Shaping a nanobody against a bacterial Ig-like domain

A phenylalanine lies on one face of the target's beta sheet, with a tyrosine and an isoleucine nearby and polar residues around them. The target is a bacterial FlgD/Vpr Ig-like domain-containing protein, possibly just one domain of it, and the binder is a 119-residue nanobody.

Target sequence: MHQNYPNPFNPSTEIRFEIPTARDVQLRIYNQLGQTVRTLVDNRMKAGTYALEWDGQDQMGRSVASGVYFYNLEAGDFNQIRKMTLVK

Starting nanobody: EVQLVESGGGLVQPGGSLRLSCAASGFTFSNYLMSWVRQAPGKGLEWVSYIFPDGDITNYADSVKGRFTISRDNSKNTLYLQMNSLRAEDTASYYCARGFGPFSPFAVWGQGTLVTVSS

Nothing here is measured in a lab: the structures are predicted, and each effect is judged from the computed interface. Numbering runs sequentially along each chain and follows no antibody scheme. Each candidate makes its substitutions in the binding loops (CDR1, CDR2 and CDR3) of the best design so far.

Q: What does Y32R do in CDR1?

A: It is expected to enhance affinity. The binder's Tyr32 rests against target Asn79. Arginine keeps that contact and adds a salt bridge to target Glu74, although binder Asn31 loses its backbone hydrogen bond to Asn79. Pairing a long, positive side chain with an acidic one probably accounts for the gain. Y32R is carried forward.

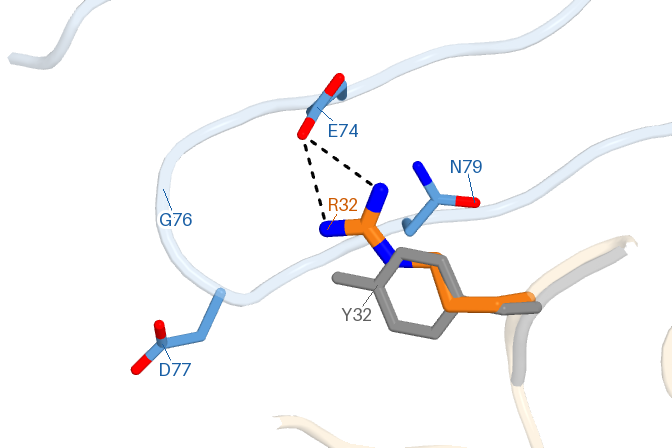
Y32R near target Glu74 and Asn79, with the old side chain in gray, the new one in orange and target residues in blue. Each close-up shows one of several predicted models, with close polar atoms joined by dashes; a bond that most other predictions lack is treated as absent in the text.

Q: How does Y50T/F106I, in CDR2 and CDR3, fare?

A: Predicted binding is far weaker. Binder Tyr50 hydrogen-bonds to the backbone of target Gln32 and lies against Gln32 and Phe70, while binder Phe106 covers target Gln26 and Arg28. With both rings replaced, no reliable binding pose emerges. The shorter side chains may fail to reach, but their effects cannot be separated.

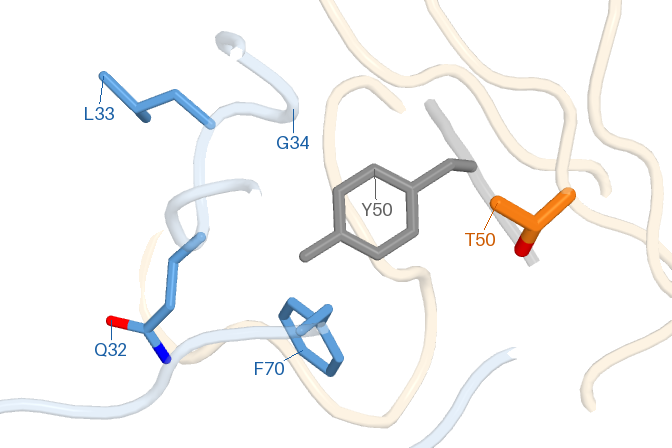
Y50T beside target Gln32, Leu33, Gly34 and Phe70.

Q: What about new aromatic rings in CDR2 and CDR3, with I57Y/S104W?

A: This candidate scores below the best design so far. Binder Ile57 only grazes target Phe70 and Lys83, whereas tyrosine presses on both and hydrogen-bonds to target Gln32. Tryptophan likewise firms up binder Ser104's faint contact with target Tyr30, and binder Asp56 gains a salt bridge to Lys83. However, binder Arg32 loses its bridge to target Glu74, and CDR3 loses contacts with target Thr36 and Arg28. Those losses may outweigh the additions.

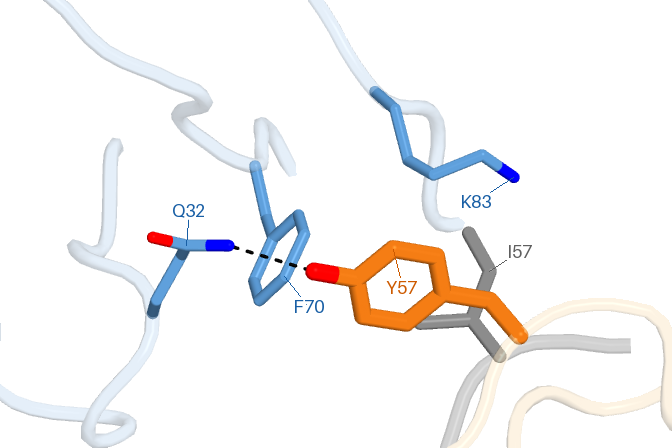
I57Y with target Gln32, Phe70 and Lys83.

Q: What happens when F100W enlarges a ring in CDR3?

A: Predicted binding is about the same, so Phe100 stays. Either ring sits against target Tyr30, Gly34, Phe70 and Ile81, and tryptophan's ring NH adds a hydrogen bond to target Asn72. CDR1 gains hydrogen bonds too. In exchange, binder Tyr50 leaves target Phe70, binder Phe106 leaves target Arg28, and binder Phe103 loses its backbone bond to target Thr36. The changes appear to cancel.

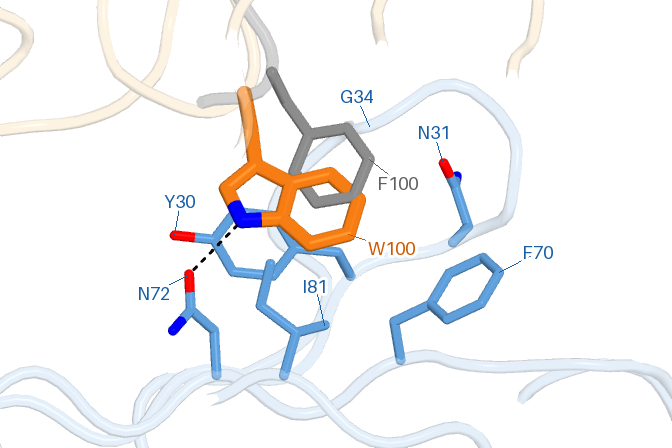
F100W among target Tyr30, Gly34, Phe70, Asn72 and Ile81.

Q: What comes of T28I/F106N, in CDR1 and CDR3?

A: The candidate is expected to be a stronger binder, and both substitutions are kept. Binder Thr28 has no stable contact, while isoleucine brushes target Asp77, and binder Asn31 gains a hydrogen bond to that residue's backbone. Binder Asn106 trades the ring's packing for light contact with target Gln26, Arg28 and Glu74, and the bond to target Thr36 goes. A small amide may suit that polar patch, but neither substitution can be credited alone.

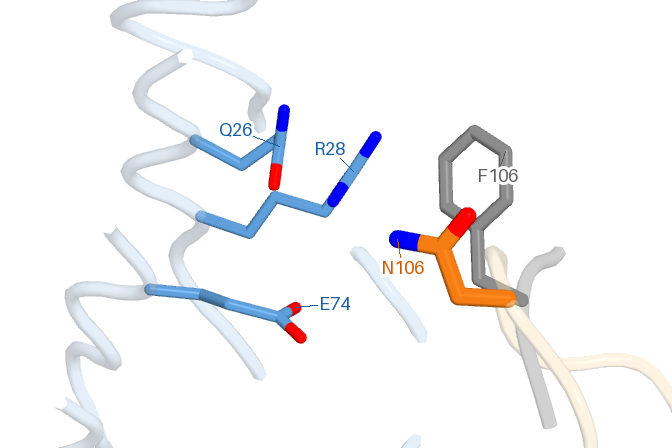
F106N near target Gln26, Arg28 and Glu74.

Q: How does CDR2 respond to P53Y/N59S?

A: The pair is expected to reduce affinity sharply. Binder Pro53 sits on target Ile81, and binder Asn59 hydrogen-bonds to the backbone of target Gln32. The variant cannot be placed with confidence. Tyrosine might crowd the site or relax a turn that proline holds, and serine might be too short for the bond.

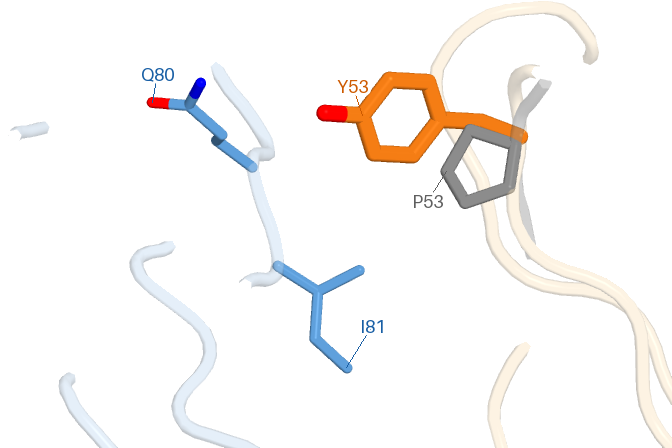
P53Y beside target Gln80 and Ile81.

Q: What does F100W do now that Ile28 and Asn106 are in the binder?

A: Predicted binding is stronger, and Trp100 is carried forward. It again keeps phenylalanine's contacts with target Tyr30, Gly34, Phe70 and Ile81 and adds the hydrogen bond to Asn72. Binder Leu33 now meets target Ile81, and binder Tyr50 exchanges target Phe70 for Gly34. The CDR3 contacts that tryptophan cost earlier are already gone, which may be why the same substitution helps in this background.

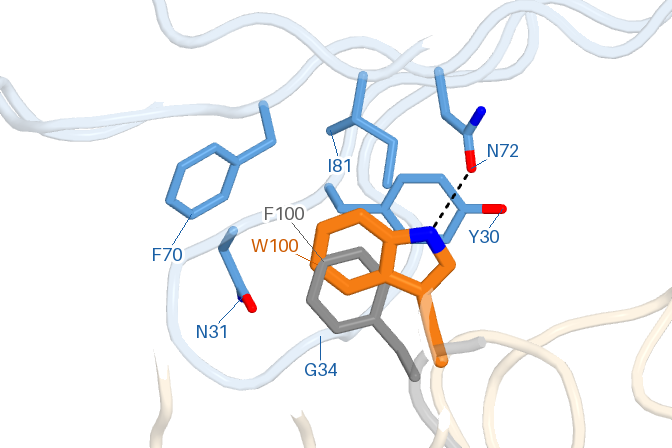
F100W with target Tyr30, Gly34, Phe70, Asn72 and Ile81.

Q: Does removing a charge from CDR2 with D56S matter?

A: The candidate scores about level with the best design so far and is not adopted. Neither aspartate nor serine holds a steady contact with the target, so there seems to be little to gain or lose.

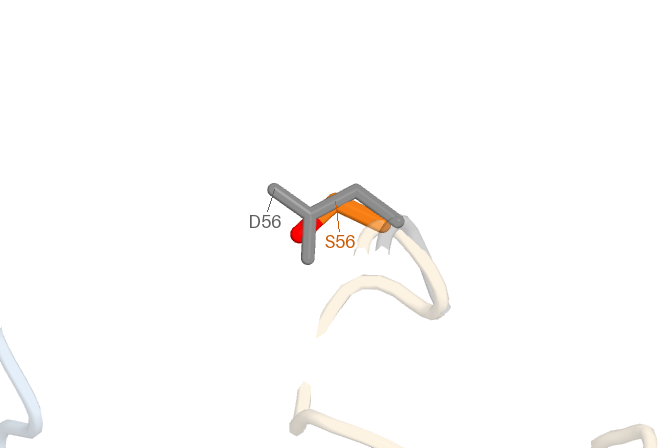
D56S, with no target residue close enough to draw.

Q: What is the effect of another aromatic in CDR3, W100Y?

A: It is expected to make a much weaker binder, and it yields no dependable pose. Binder Trp100 both covers the patch around target Phe70 and donates a hydrogen bond to target Asn72. Tyrosine can donate one too, but from the tip of a smaller ring. Since phenylalanine is tolerated in earlier designs, a poorly placed hydroxyl is a likelier cause than size alone.

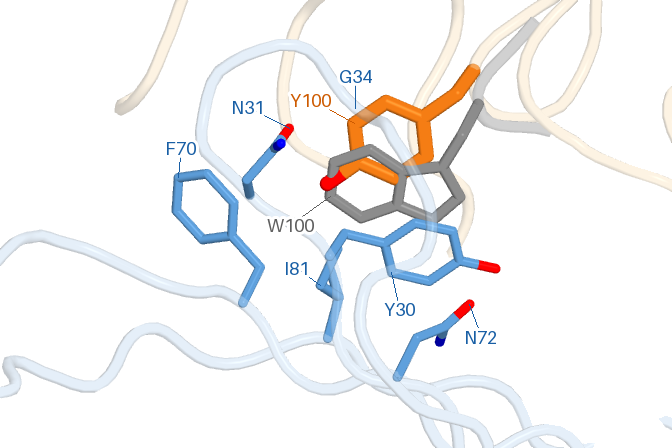
W100Y among target Tyr30, Gly34, Phe70, Asn72 and Ile81.

Q: And F52R/F103L, in CDR2 and CDR3?

A: This pair scores far below the best design so far. Binder Phe52 lies on target Phe70 and Ile81, while binder Phe103 has no lasting contact. The variant's pose is uncertain. Putting a charge against hydrophobic side chains is plausibly costly, though Phe103 could also matter to its loop's shape.

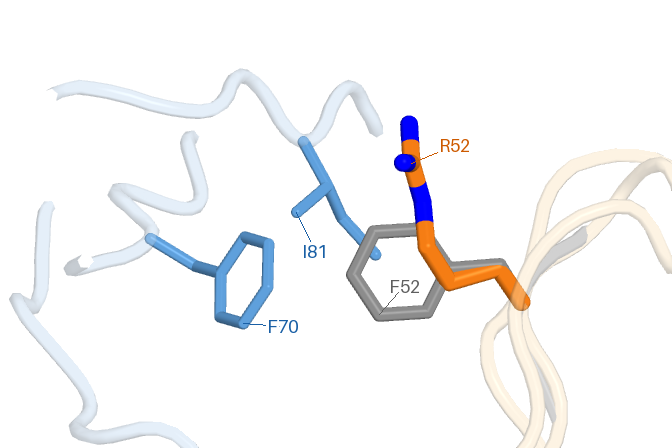
F52R, laid onto the earlier design's pose, beside target Phe70 and Ile81.

Q: What follows from R32S in CDR1?

A: Predicted binding is much weaker, with no trustworthy pose. Binder Arg32 pairs with target Glu74 and leans on Asn79. Serine, short and neutral, cannot form the salt bridge and probably offers little packing.

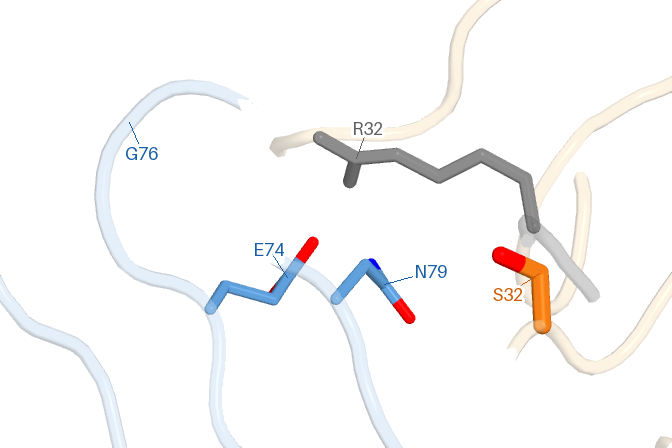
R32S near target Glu74, Gly76 and Asn79.

Q: What if R32Y restores the starting residue there?

A: The reversal is expected to reduce affinity greatly. Tyrosine still rests on target Asn79, but the salt bridge to Glu74 disappears, as does binder Asn31's hydrogen bond to the backbone of target Asp77. Packing alone appears insufficient here, and arginine may also help position its CDR1 neighbour.

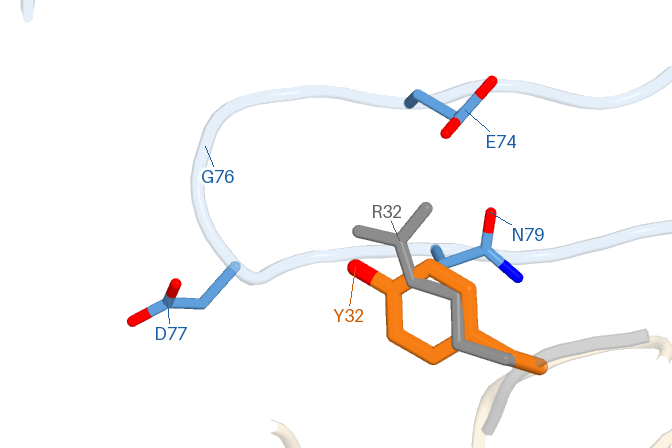
R32Y with target Glu74, Gly76, Asp77 and Asn79.

Q: How does the combination R32Y/W100L do?

A: It scores far below the best design so far, and no convincing pose is found. Tyrosine lacks the charge that pairs with target Glu74, while leucine has neither tryptophan's broad face nor a donor for target Asn72. R32Y alone already causes a large predicted loss, so this says little about leucine itself.

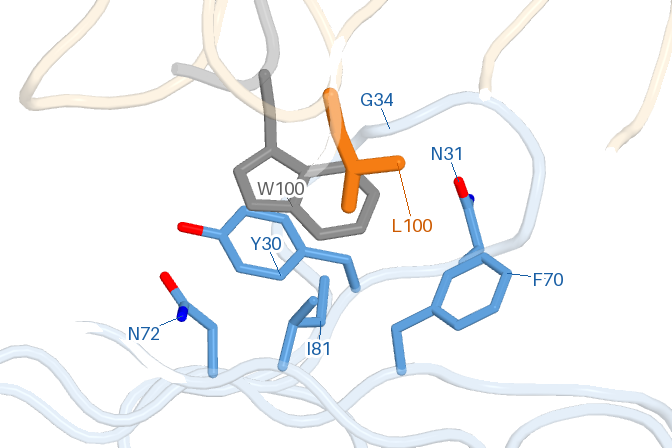
W100L among target Tyr30, Gly34, Phe70, Asn72 and Ile81.

Q: What about another positive charge in CDR1, through N31K?

A: Predicted binding is weaker. In the best design so far, binder Asn31 hydrogen-bonds to the backbone of target Asp77 and, through its own backbone, to target Asn79. Lysine merely skims Asn79, and a new contact between binder Trp47 and target Leu33 apparently does not compensate. A short amide seems to fit better than a long cation, even with an acidic residue nearby.

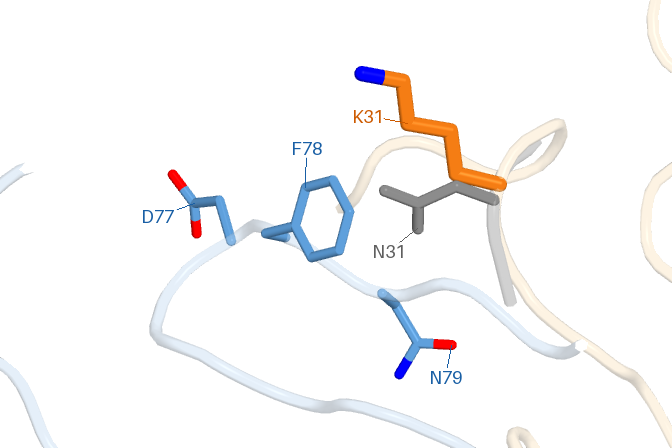
N31K beside target Asp77, Phe78 and Asn79.

Q: Where does P105Y/N106Q, in CDR3, land?

A: It is expected to be a weaker binder. Tyrosine lies against target Arg28 as proline does, and glutamine keeps asparagine's faint contact with target Gln26 and Glu74 but not with Arg28. These small differences do not explain the result.

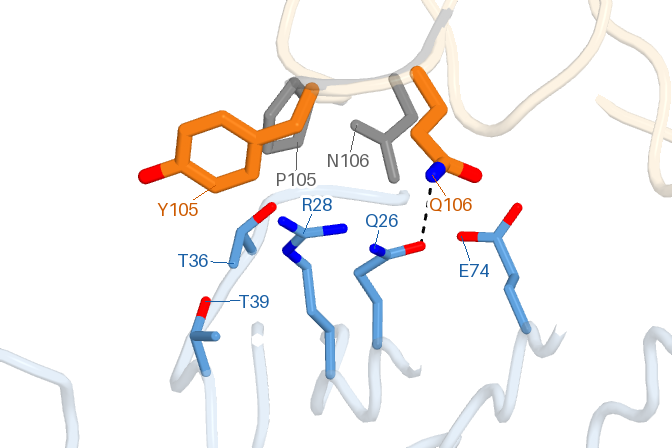
P105Y/N106Q near target Gln26, Arg28, Thr36 and Glu74.

Q: What does N31D/W100L do across CDR1 and CDR3?

A: It is expected to reduce affinity steeply, and it leaves the pose unresolved. Aspartate cannot donate asparagine's side-chain hydrogen bond and brings a negative charge near target Asp77. Leucine cannot bond to target Asn72 and would cover less of the hydrophobic patch. Either or both could be responsible.

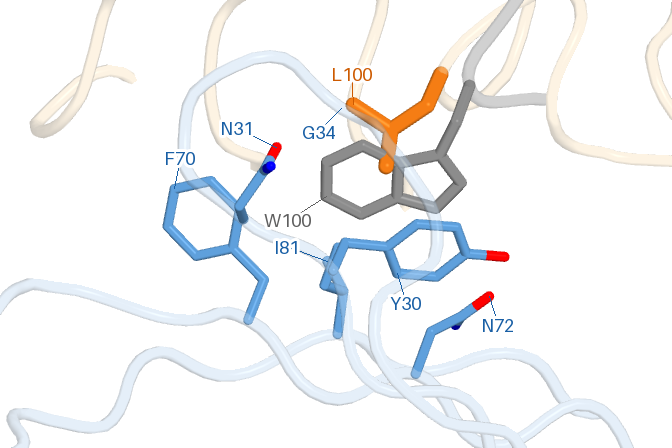
W100L with target Tyr30, Phe70, Asn72 and Ile81.

Q: How does histidine compare in CDR1, with R32H?

A: The candidate scores below the best design so far. Histidine keeps the contact with target Asn79 but forms no salt bridge to Glu74. Binder Asn31 also loses its bond to target Asp77, and binder Tyr50 leaves target Gly34. Shorter and mostly uncharged at neutral pH, histidine probably lacks both the reach and the charge of arginine.

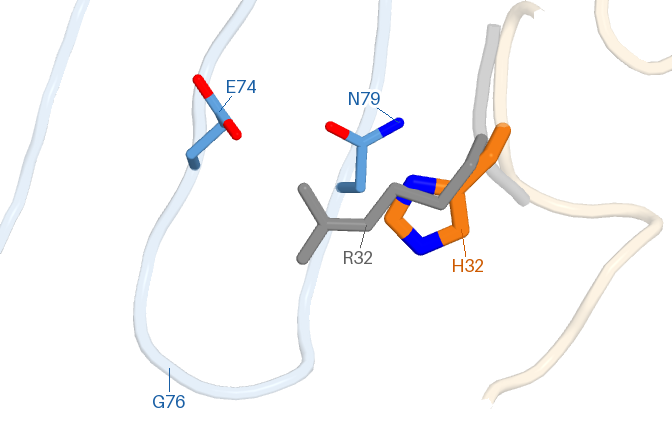
R32H near target Glu74, Gly76 and Asn79.

Q: What is the result of L33I/W100L, in CDR1 and CDR3?

A: Predicted binding is far weaker. Binder Leu33 and Trp100 both touch target Ile81, and the variant has no reliable pose. Every candidate with Leu100 fares poorly, which points toward the loss of the ring. Leucine is never tested alone, though, and isoleucine's different branching may contribute.

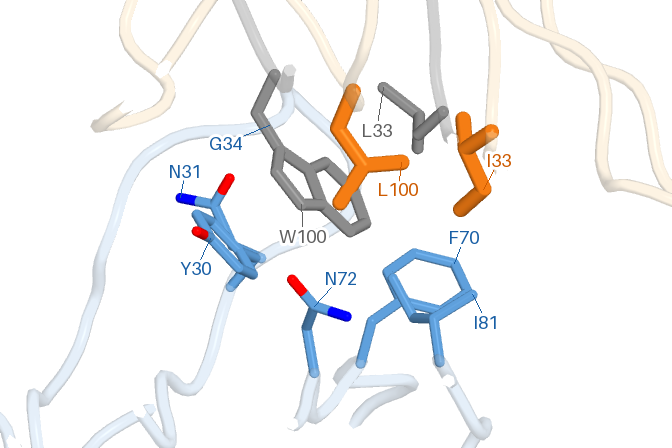
L33I/W100L among target Tyr30, Gly34, Phe70, Asn72 and Ile81.

The best design overall carries T28I/Y32R/F100W/F106N. It is expected to be a far stronger binder than the starting nanobody, and its interface is predicted with moderate confidence.

Final nanobody: EVQLVESGGGLVQPGGSLRLSCAASGFIFSNRLMSWVRQAPGKGLEWVSYIFPDGDITNYADSVKGRFTISRDNSKNTLYLQMNSLRAEDTASYYCARGWGPFSPNAVWGQGTLVTVSS

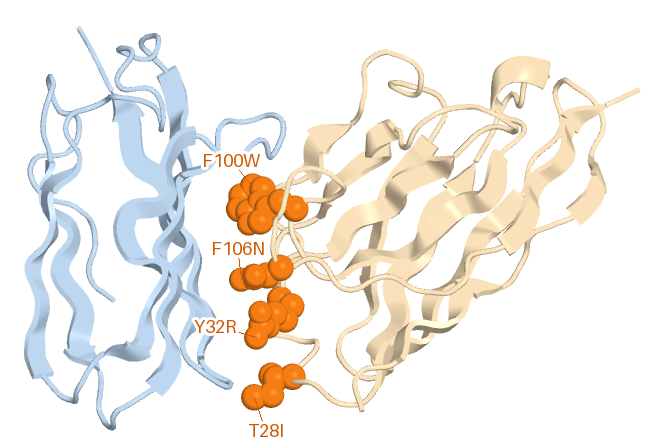
The whole final complex, with the target in pale blue, the binder in pale orange and the side chains that differ from the start as orange spheres.

For this target, the predictions favor a broad aromatic ring at binder position 100, covering target Tyr30, Gly34, Phe70 and Ile81. Tryptophan, which also bonds to target Asn72, does best once Ile28 and Asn106 are present, a pair supported only jointly. Binder position 32 favors arginine, whose long, positive side chain reaches target Glu74, and position 31 favors asparagine, which bonds to the backbone of target Asp77.

Around these, the modelled interface keeps hydrophobic binder residues Leu33, Phe52 and Pro53 on target Ile81, binder Tyr50 and Asn59 hydrogen-bonded to the backbone of target Gln32, and binder Pro105 on target Arg28. These positions change only in double substitutions, so their individual importance is less certain.

The predictions argue against serine, tyrosine or histidine at binder position 32, lysine at 31, and tyrosine or probably leucine at 100. They also suggest avoiding a charge against the hydrophobic patch, and extra bulk that adds contacts at the cost of the salt bridge to target Glu74.